The starting design was a 91-residue helical minibinder, modelled against a tetracyclin repressor-like C-terminal domain-containing protein from Pseudomonadota.

Target: MNTGNTDMFEQAYLEQWLKTTRHYLFADRENLVDATETALLESKLESHGAQDRCISRARGSLLRLLKRTAMQDQNPLHELERAFYFQISFIARHPDIPKRLLGWLSQGGDGRIRRRIQVVIDNYESRLCRIIDQAKHQGLIRAEIEPHTAASFFVGIIQSLALRMNADLRQRERLLREAVEVFALYRAGVVSPSK

Starting binder: MRKKLEKLFDEALKVLAQALLKILGAKDPEEYKEALKSFKKVKGDIDETTREAEEIIRKHDVSSASRLRFFEFVVILEEFYFFADERERRV

Modelled complex:
């Protein structure tokens, strides 16, 4: 039996992913979209099993990043900032994943697939609601802010940035810098004055 | 400050990639167990370094680019950890 051949494919994929990751992180980012990696991912996403794998990967990444928002400290404003930066960084690194998920939500596919994606989004919003409510309880966010509304707005910002990054991949670096300013506006809108 | 953070990130990625490649290349269960033990130690050291780096970023007036680079690095770390966890689950 040749289980070694499967491990070799995984190892080669990881090595290429690692090479691309080092290039993305440390090099000039002007043309960092890896057309080969994108094409491979799209080919996997078009089959029925590939849709489930894409959703599972996105959900797994979201859950891991959400868990990490609390690991550094228990300041809910810091948690919210980490959540935002993690999401824009994930989108910039994998712009095709949110593109595919949002497309399947709106235009097609199996109703089961759409429900799976919606559960992932709803769970993420629920966690944001809890963070925002905690921040309100601590006086860090203004008392009149409704947590579900602020969480929904947060998610809407992320989705807008994801769509814009996909519309023009040449502007990804500019949109990342813009996203930092967008979060500063969001934060200013919800943070309690001088407490 | 950006150059110092990039040096730390580059070192961390090299060590983590080497540790993960040892997991993927393990030929038998004993070699796998040693590779996994080494990876978990490397992960612990990197997570502590990441915590310290975030404290520095919050205490200093770092550029938006440096702050973004740090969070991008953390996303990359979690992708490595995901691959390692998936490999461990299958064993």
């Amino acid at each position: 039996m040749n289980t070694g051949n499967t491990d070799m494919f995984e190892q080669a994929y990881l090595e290429q992913w690692l090479k691309t990751t080092r290039h993305y992180l440390f090099a000039d980012r002007e043309n960092l979209v890896d057309a080969t990696e994108t094409a491979l991912l799209e080919s996997k996403l078009e089959s029925h099993g590939a849709q489930d794998r894409c959703i599972s990967r996105a959900r797994g990444s979201l859950l891991r990043l959400l868990k990490r928002t609390a690991m550094q400290d228990q300041n809910p404003l810091h948690e919210l900032e980490r959540a935002f930066y993690f999401q824009i960084s994930f989108i910039a690194r994998h712009p095709d994943i949110p593109k595919r998920l949002l497309g399947w939500l709106s235009q097609g596919g199996d109703g089961r697939i759409r429900r799976r994606i919606q559960v992932v989004i709803d769970n993420y919003e629920s966690r944001l609601c809890r963070i925002i409510d905690q921040a309100k309880h601590q006086g860090l966010i203004r008392a009149e802010i409704e947590p579900h509304t602020a969480a929904s707005f947060f998610v809407g910002i992320i989705q807008s940035l994801a769509l814009r990054m996909n519309a023009d991949l040449r502007q990804r670096e500019r949109l990342l810098r813009e996203a930092v300013e967008v979060f500063a506006l969001y934060r200013a809108g919800v943070v309690s004055p001088s407490k | 400050m950006r150059k110092k953070l990039e040096k730390l990130f580059d070192e961390a990625l090299k060590v983590l990639a080497q540790a993960l490649l040892k997991i993927l290349g393990a030929k038998d269960p004993e070699e796998y167990k040693e590779a996994l033990k080494s990876f978990k130690k490397v992960k612990g050291d990197i997570d502590e370094t990441t915590r310290e780096a975030e404290e520095i970023i919050r205490k200093h007036d770092v550029s938006s680019a440096s702050r973004l680079r740090f969070f991008e690095f953390v996303v990359i770390l979690e992708e490595f950890y995901f691959f390692a966890d998936e490999r461990e689950r299958r064993v």

The binder's third helix made most of the contacts, laying F71, V74 and V75 against a target patch around Y85 and F86, while its acidic side chains paired with nearby arginines. The first two helices touched the flanks. All structures and binding effects here are computed estimates that have not been checked by experiment.

## Step 1: position 58

Changing R to Y at position 58 was predicted to diminish binding. The arginine, in the second helix, had formed a salt bridge with target E81. Tyrosine offered a hydrogen bond instead, and the pose shifted, separating binder D10 from target R22. Losing these charge pairs may explain the drop.

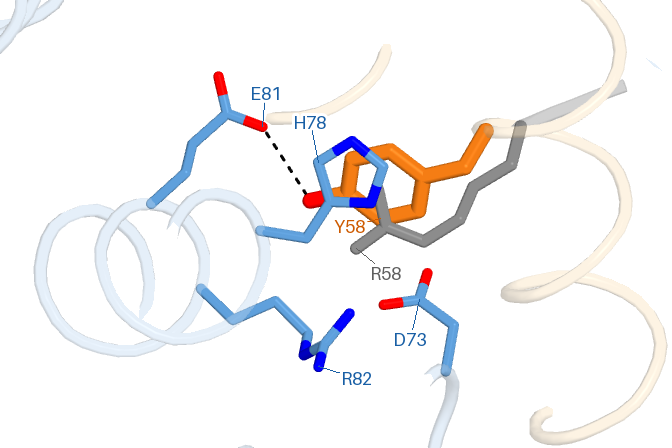
R to Y at position 58 near target H78, E81 and R82, with the old binder overlaid on the new pose (old side chain gray, new orange, target residues blue). Here and below, any dashes link polar atoms that lie close in one sampled model; the description keeps to bonds found in a majority of the models.

## Step 2: position 71

The edit F to A at position 71 scored above the starting design and became the baseline. Phenylalanine had touched target R82, Y85 and F86; alanine kept the aromatic pair. The binder repositioned, with its R67 gaining a salt bridge to target E81 and its L68 reaching target V180. Less bulk probably let the third helix seat better.

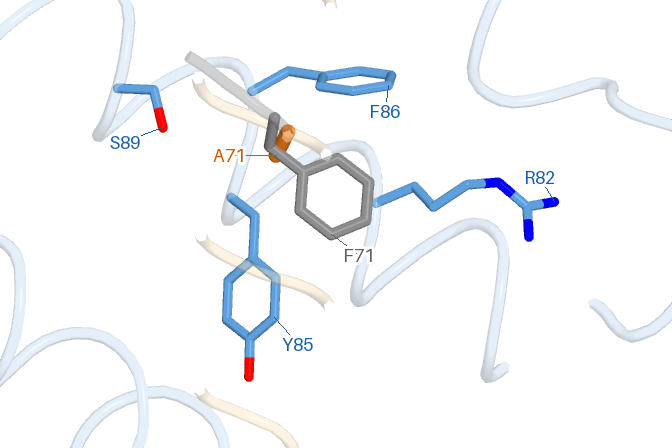
F to A at position 71 beside target R82, Y85 and F86.

## Step 3: position 79

With E to S at position 79, the design was predicted to bind far worse. Glutamate had made a salt bridge with target R93 and a hydrogen bond with H94. Serine is short and uncharged, so it plausibly could not replace them, though the variant's placement was too uncertain to tell.

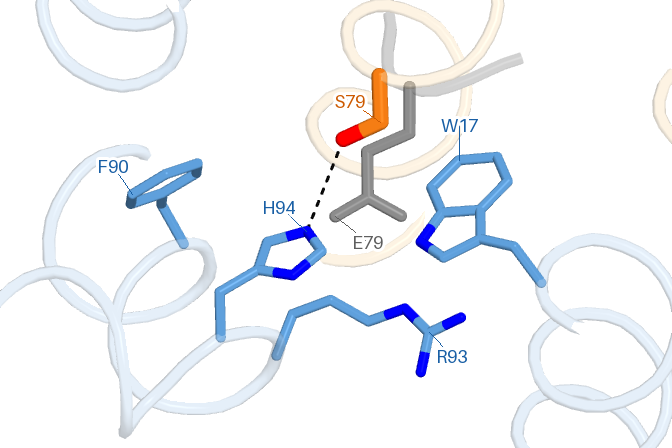
E to S at position 79 near target R93 and H94.

## Step 4: position 78

Swapping E to I at position 78 was computed to be highly unfavorable. The glutamate had bridged target R64 and R68 while resting against L65. Isoleucine cannot balance those positive charges, a likely reason that no reliable complex emerged.

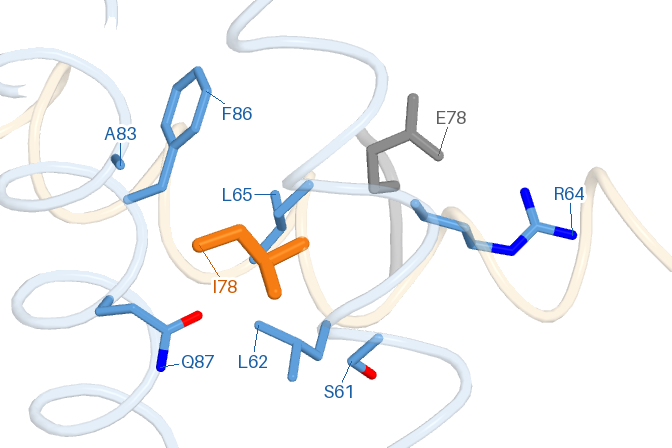
E to I at position 78, overlaid on the earlier pose near target R64 and L65.

## Step 5: positions 21, 64 and 67

Together, L to P at position 21, S to V at position 64 and R to T at position 67 scored far below the baseline. Proline, which disrupts helices, gave up leucine's contact with target L18. Valine leaned on target V180, and threonine kept Y85 but lost the salt bridge to E81. No single edit can be blamed.

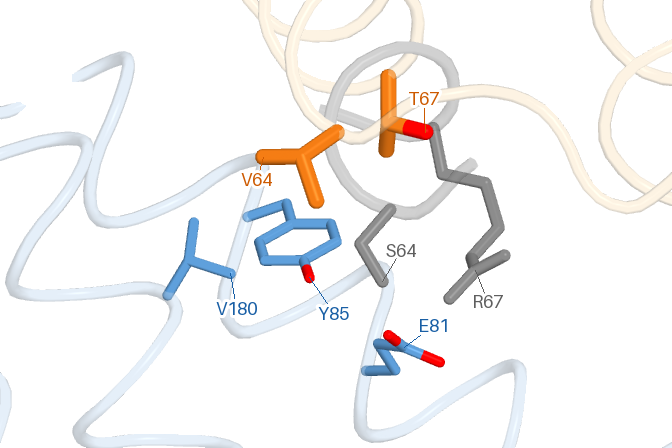
S to V at position 64 and R to T at position 67, with target E81, Y85 and V180.

## Step 6: position 68

Going from L to K at position 68 was predicted to diminish binding sharply. Leucine had nestled against target Y85, L176 and V180. The lysine variant could not be placed with confidence, perhaps because a charge is costly in that greasy patch.

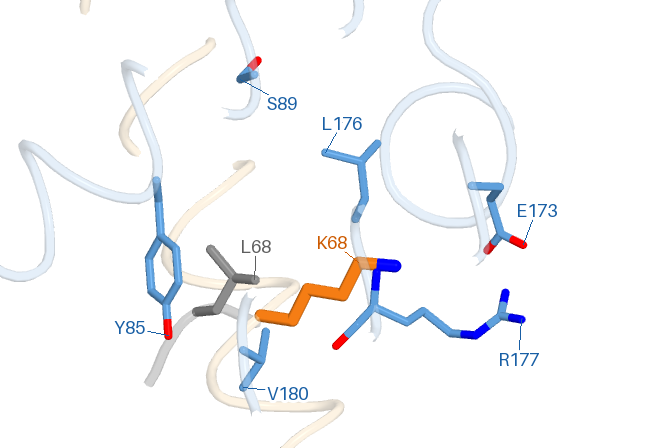
L to K at position 68 among target Y85, L176 and V180.

## Step 7: position 78

The edit E to L at position 78 scored far below the baseline and left the binding mode unresolved. Leucine suits a helix better than isoleucine does, so the shared problem was probably the missing charge beside target R64 and R68.

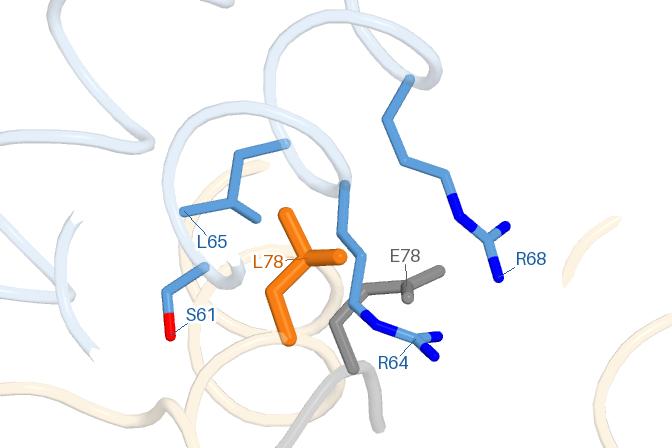
E to L at position 78, overlaid on the earlier pose near target R64, L65 and R68.

## Step 8: position 71

Changing A to M at position 71 was computed to be unfavorable. Methionine reached target R82, as phenylalanine had, but the pose moved and binder V75 and E78 came away from target L65. Both larger residues fared worse than alanine, suggesting that space here is tight.

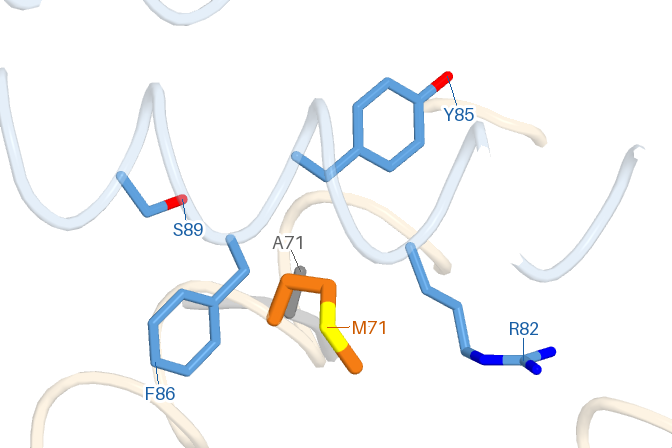
A to M at position 71 beside target R82, Y85 and F86.

## Step 9: positions 20, 81 and 82

A variant with L to E at position 20, Y to W at position 81 and F to V at position 82 was predicted to bind worse. Position 20 traded target W17 for L14 and L18, and position 81 stayed peripheral. Valine only grazed target R57 and R64, which phenylalanine had covered. Binder E78 also lost its salt bridge to target R68, but the edits' separate effects are unknown.

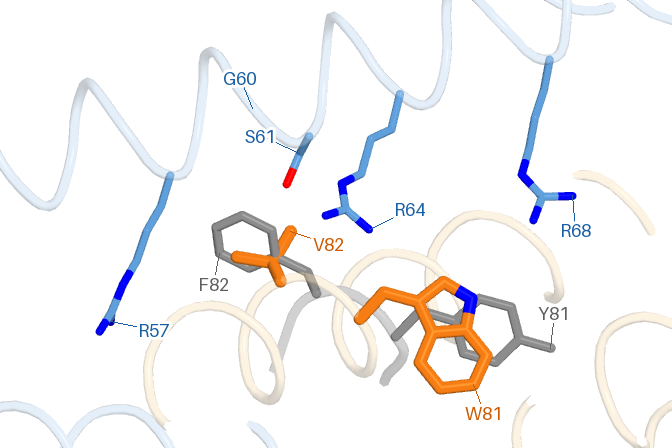
Y to W at position 81 and F to V at position 82, near target R57, R64 and R68.

## Step 10: position 83

The edit F to E at position 83 was predicted to boost binding and was carried forward. Phenylalanine had rested on target L14 and W17. Glutamate instead hydrogen-bonded to Y13 and formed a salt bridge with R57, apparently making better use of the polar groups within reach.

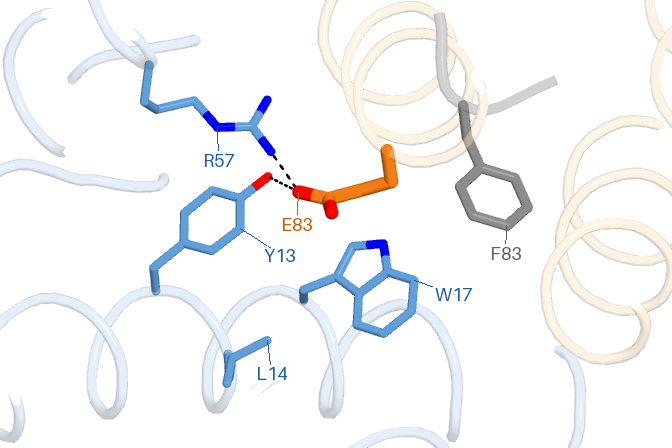
F to E at position 83 with target Y13, L14, W17 and R57.

## Step 11: position 58

On the updated baseline, R to Y at position 58 scored about level and was not kept. Arginine now touched only target D73, whereas tyrosine lay against H78 and R82 and hydrogen-bonded to E81. The pose shifted and binder E83 lost target R57, possibly cancelling the gain.

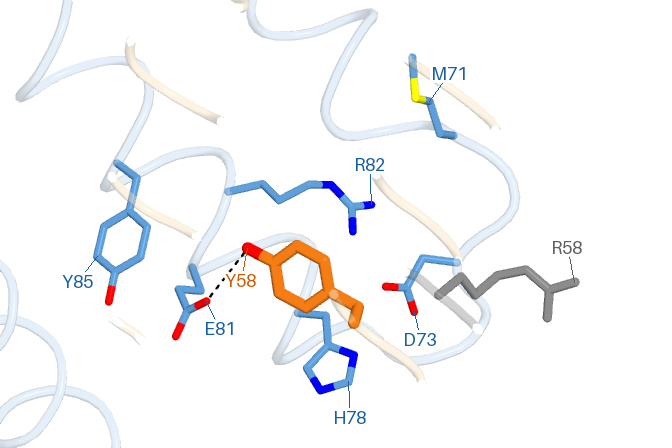
R to Y at position 58 near target D73, H78, E81 and R82.

## Step 12: position 72

Shortening E to D at position 72 was computed to be roughly neutral, so the baseline stood. Aspartate gave up target L176 and a salt bridge with R177, but escaped the like charge of E173. Elsewhere, binder E54 paired with target R82. These changes may have balanced out.

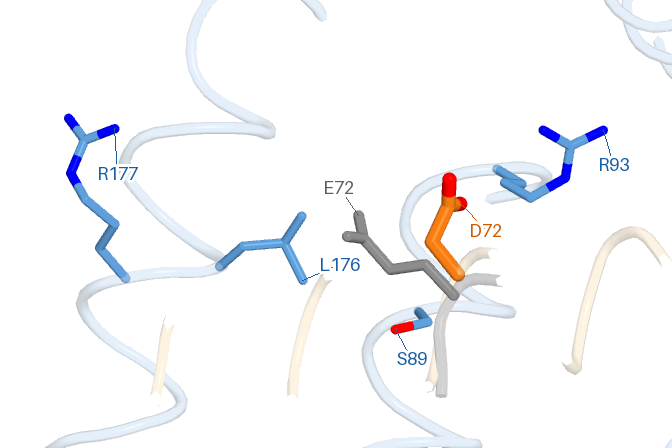
E to D at position 72 near target S89, R93, L176 and R177.

## Step 13: position 78

Retested on this baseline, E to L at position 78 was predicted to bind far worse, with no dependable pose. The acid added at binder position 83 evidently could not make up for the salt bridges to target R64 and R68.

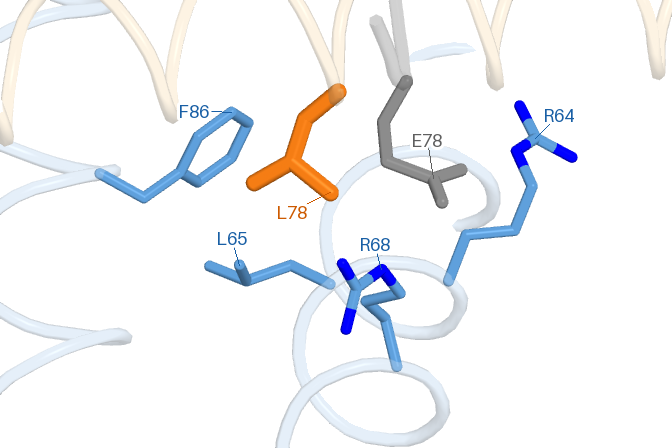
E to L at position 78 with target R64, L65 and R68.

## Step 14: positions 64, 74 and 83

Combining S to K at position 64, V to W at position 74 and E to Y at position 83 was computed to be strongly unfavorable. Lysine still touched target V180, and tryptophan kept R68 and F86. Tyrosine exchanged target Y13 and R57 for W17 and E42. The binder shifted and its V75 left target F86, so crowding or the lost charge pair could have contributed.

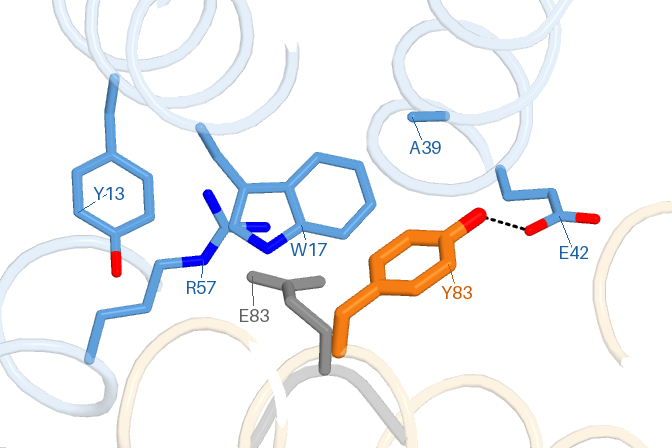
E to Y at position 83 among target Y13, W17, E42 and R57.

## Step 15: position 64

With S to A at position 64, predicted binding was essentially unchanged, and serine stayed. Both side chains touched target V180, which suggests the hydroxyl contributed little.

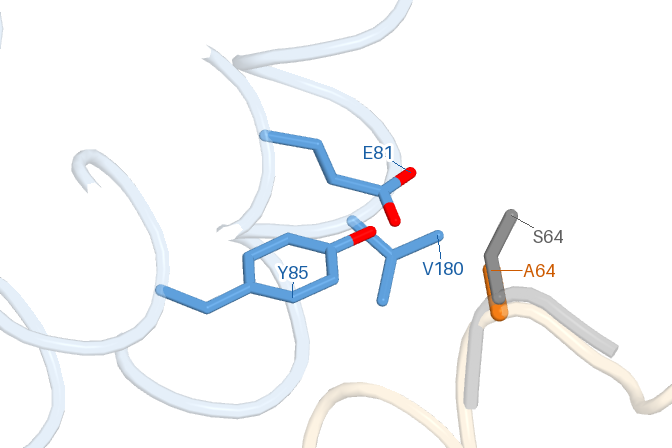
S to A at position 64 near target Y85 and V180.

## Step 16: positions 54, 58 and 72

The combination of E to D at position 54, R to Y at position 58 and E to D at position 72 scored above the baseline and replaced it. D54 left target M71 and formed a salt bridge with R82, despite the nearby negative charge of D73. Y58 lay across target H78, E81 and R82, while D72 withdrew from E173, L176 and R177. The last two edits had each been neutral on this baseline, but D54 was never tested alone, so the credit belongs to the group.

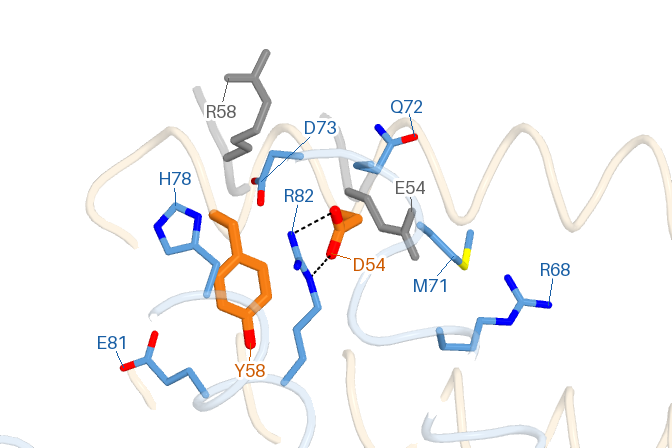
E to D at position 54 and R to Y at position 58, near target M71, D73, H78, E81 and R82.

## Step 17: position 79

The edit E to D at position 79 scored on a par with the baseline and was not adopted. Aspartate preserved the hydrogen bond to target H94 and added a salt bridge with R57, while some packing elsewhere was lost. Given the serine result, an acidic group seemed to matter more than its exact length.

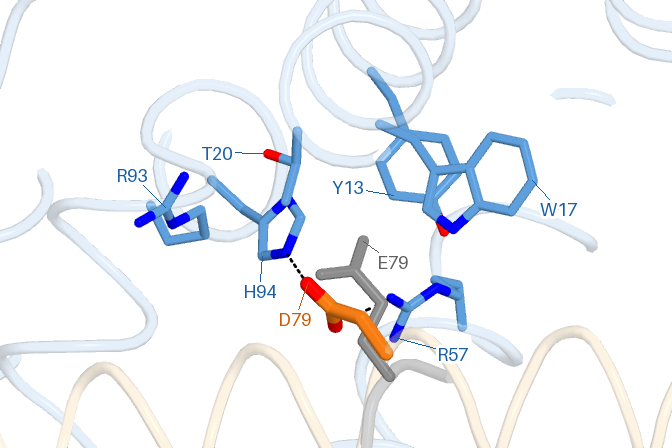
E to D at position 79 with target R57, R93 and H94.

## What the predictions favor

The best design came from step 16, carrying D54, Y58, A71, D72 and E83. It had a confidently modelled interface and was predicted to bind far better than the start.

Final binder: MRKKLEKLFDEALKVLAQALLKILGAKDPEEYKEALKSFKKVKGDIDETTREADEIIYKHDVSSASRLRFADFVVILEEFYFEADERERRV

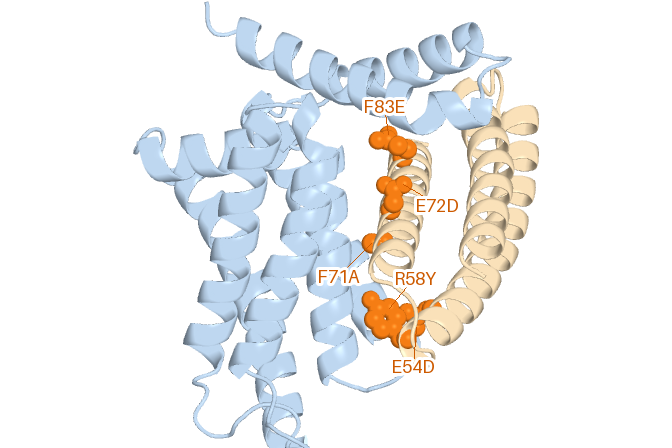
The final complex, with the target pale blue, the binder pale orange and side chains that differ from the start as orange spheres.

The predictions favor a third helix with a snug nonpolar face: L68 against target Y85 and V180, a small A71 against Y85 and F86, and valines at 74 and 75 beside F86. They also favor acids along that helix: E78 for target R64 and R68, E or D at 79 for H94, and E83 for Y13 and R57. On the second helix, D54 and Y58 near target R82 are supported only in combination with D72.

The models argue against removing the acid at binder position 78 or 79, putting lysine at 68, or adding bulk at 71. Proline at 21, tryptophan at 74 and valine at 82 are also suspect, though each was seen only alongside other edits.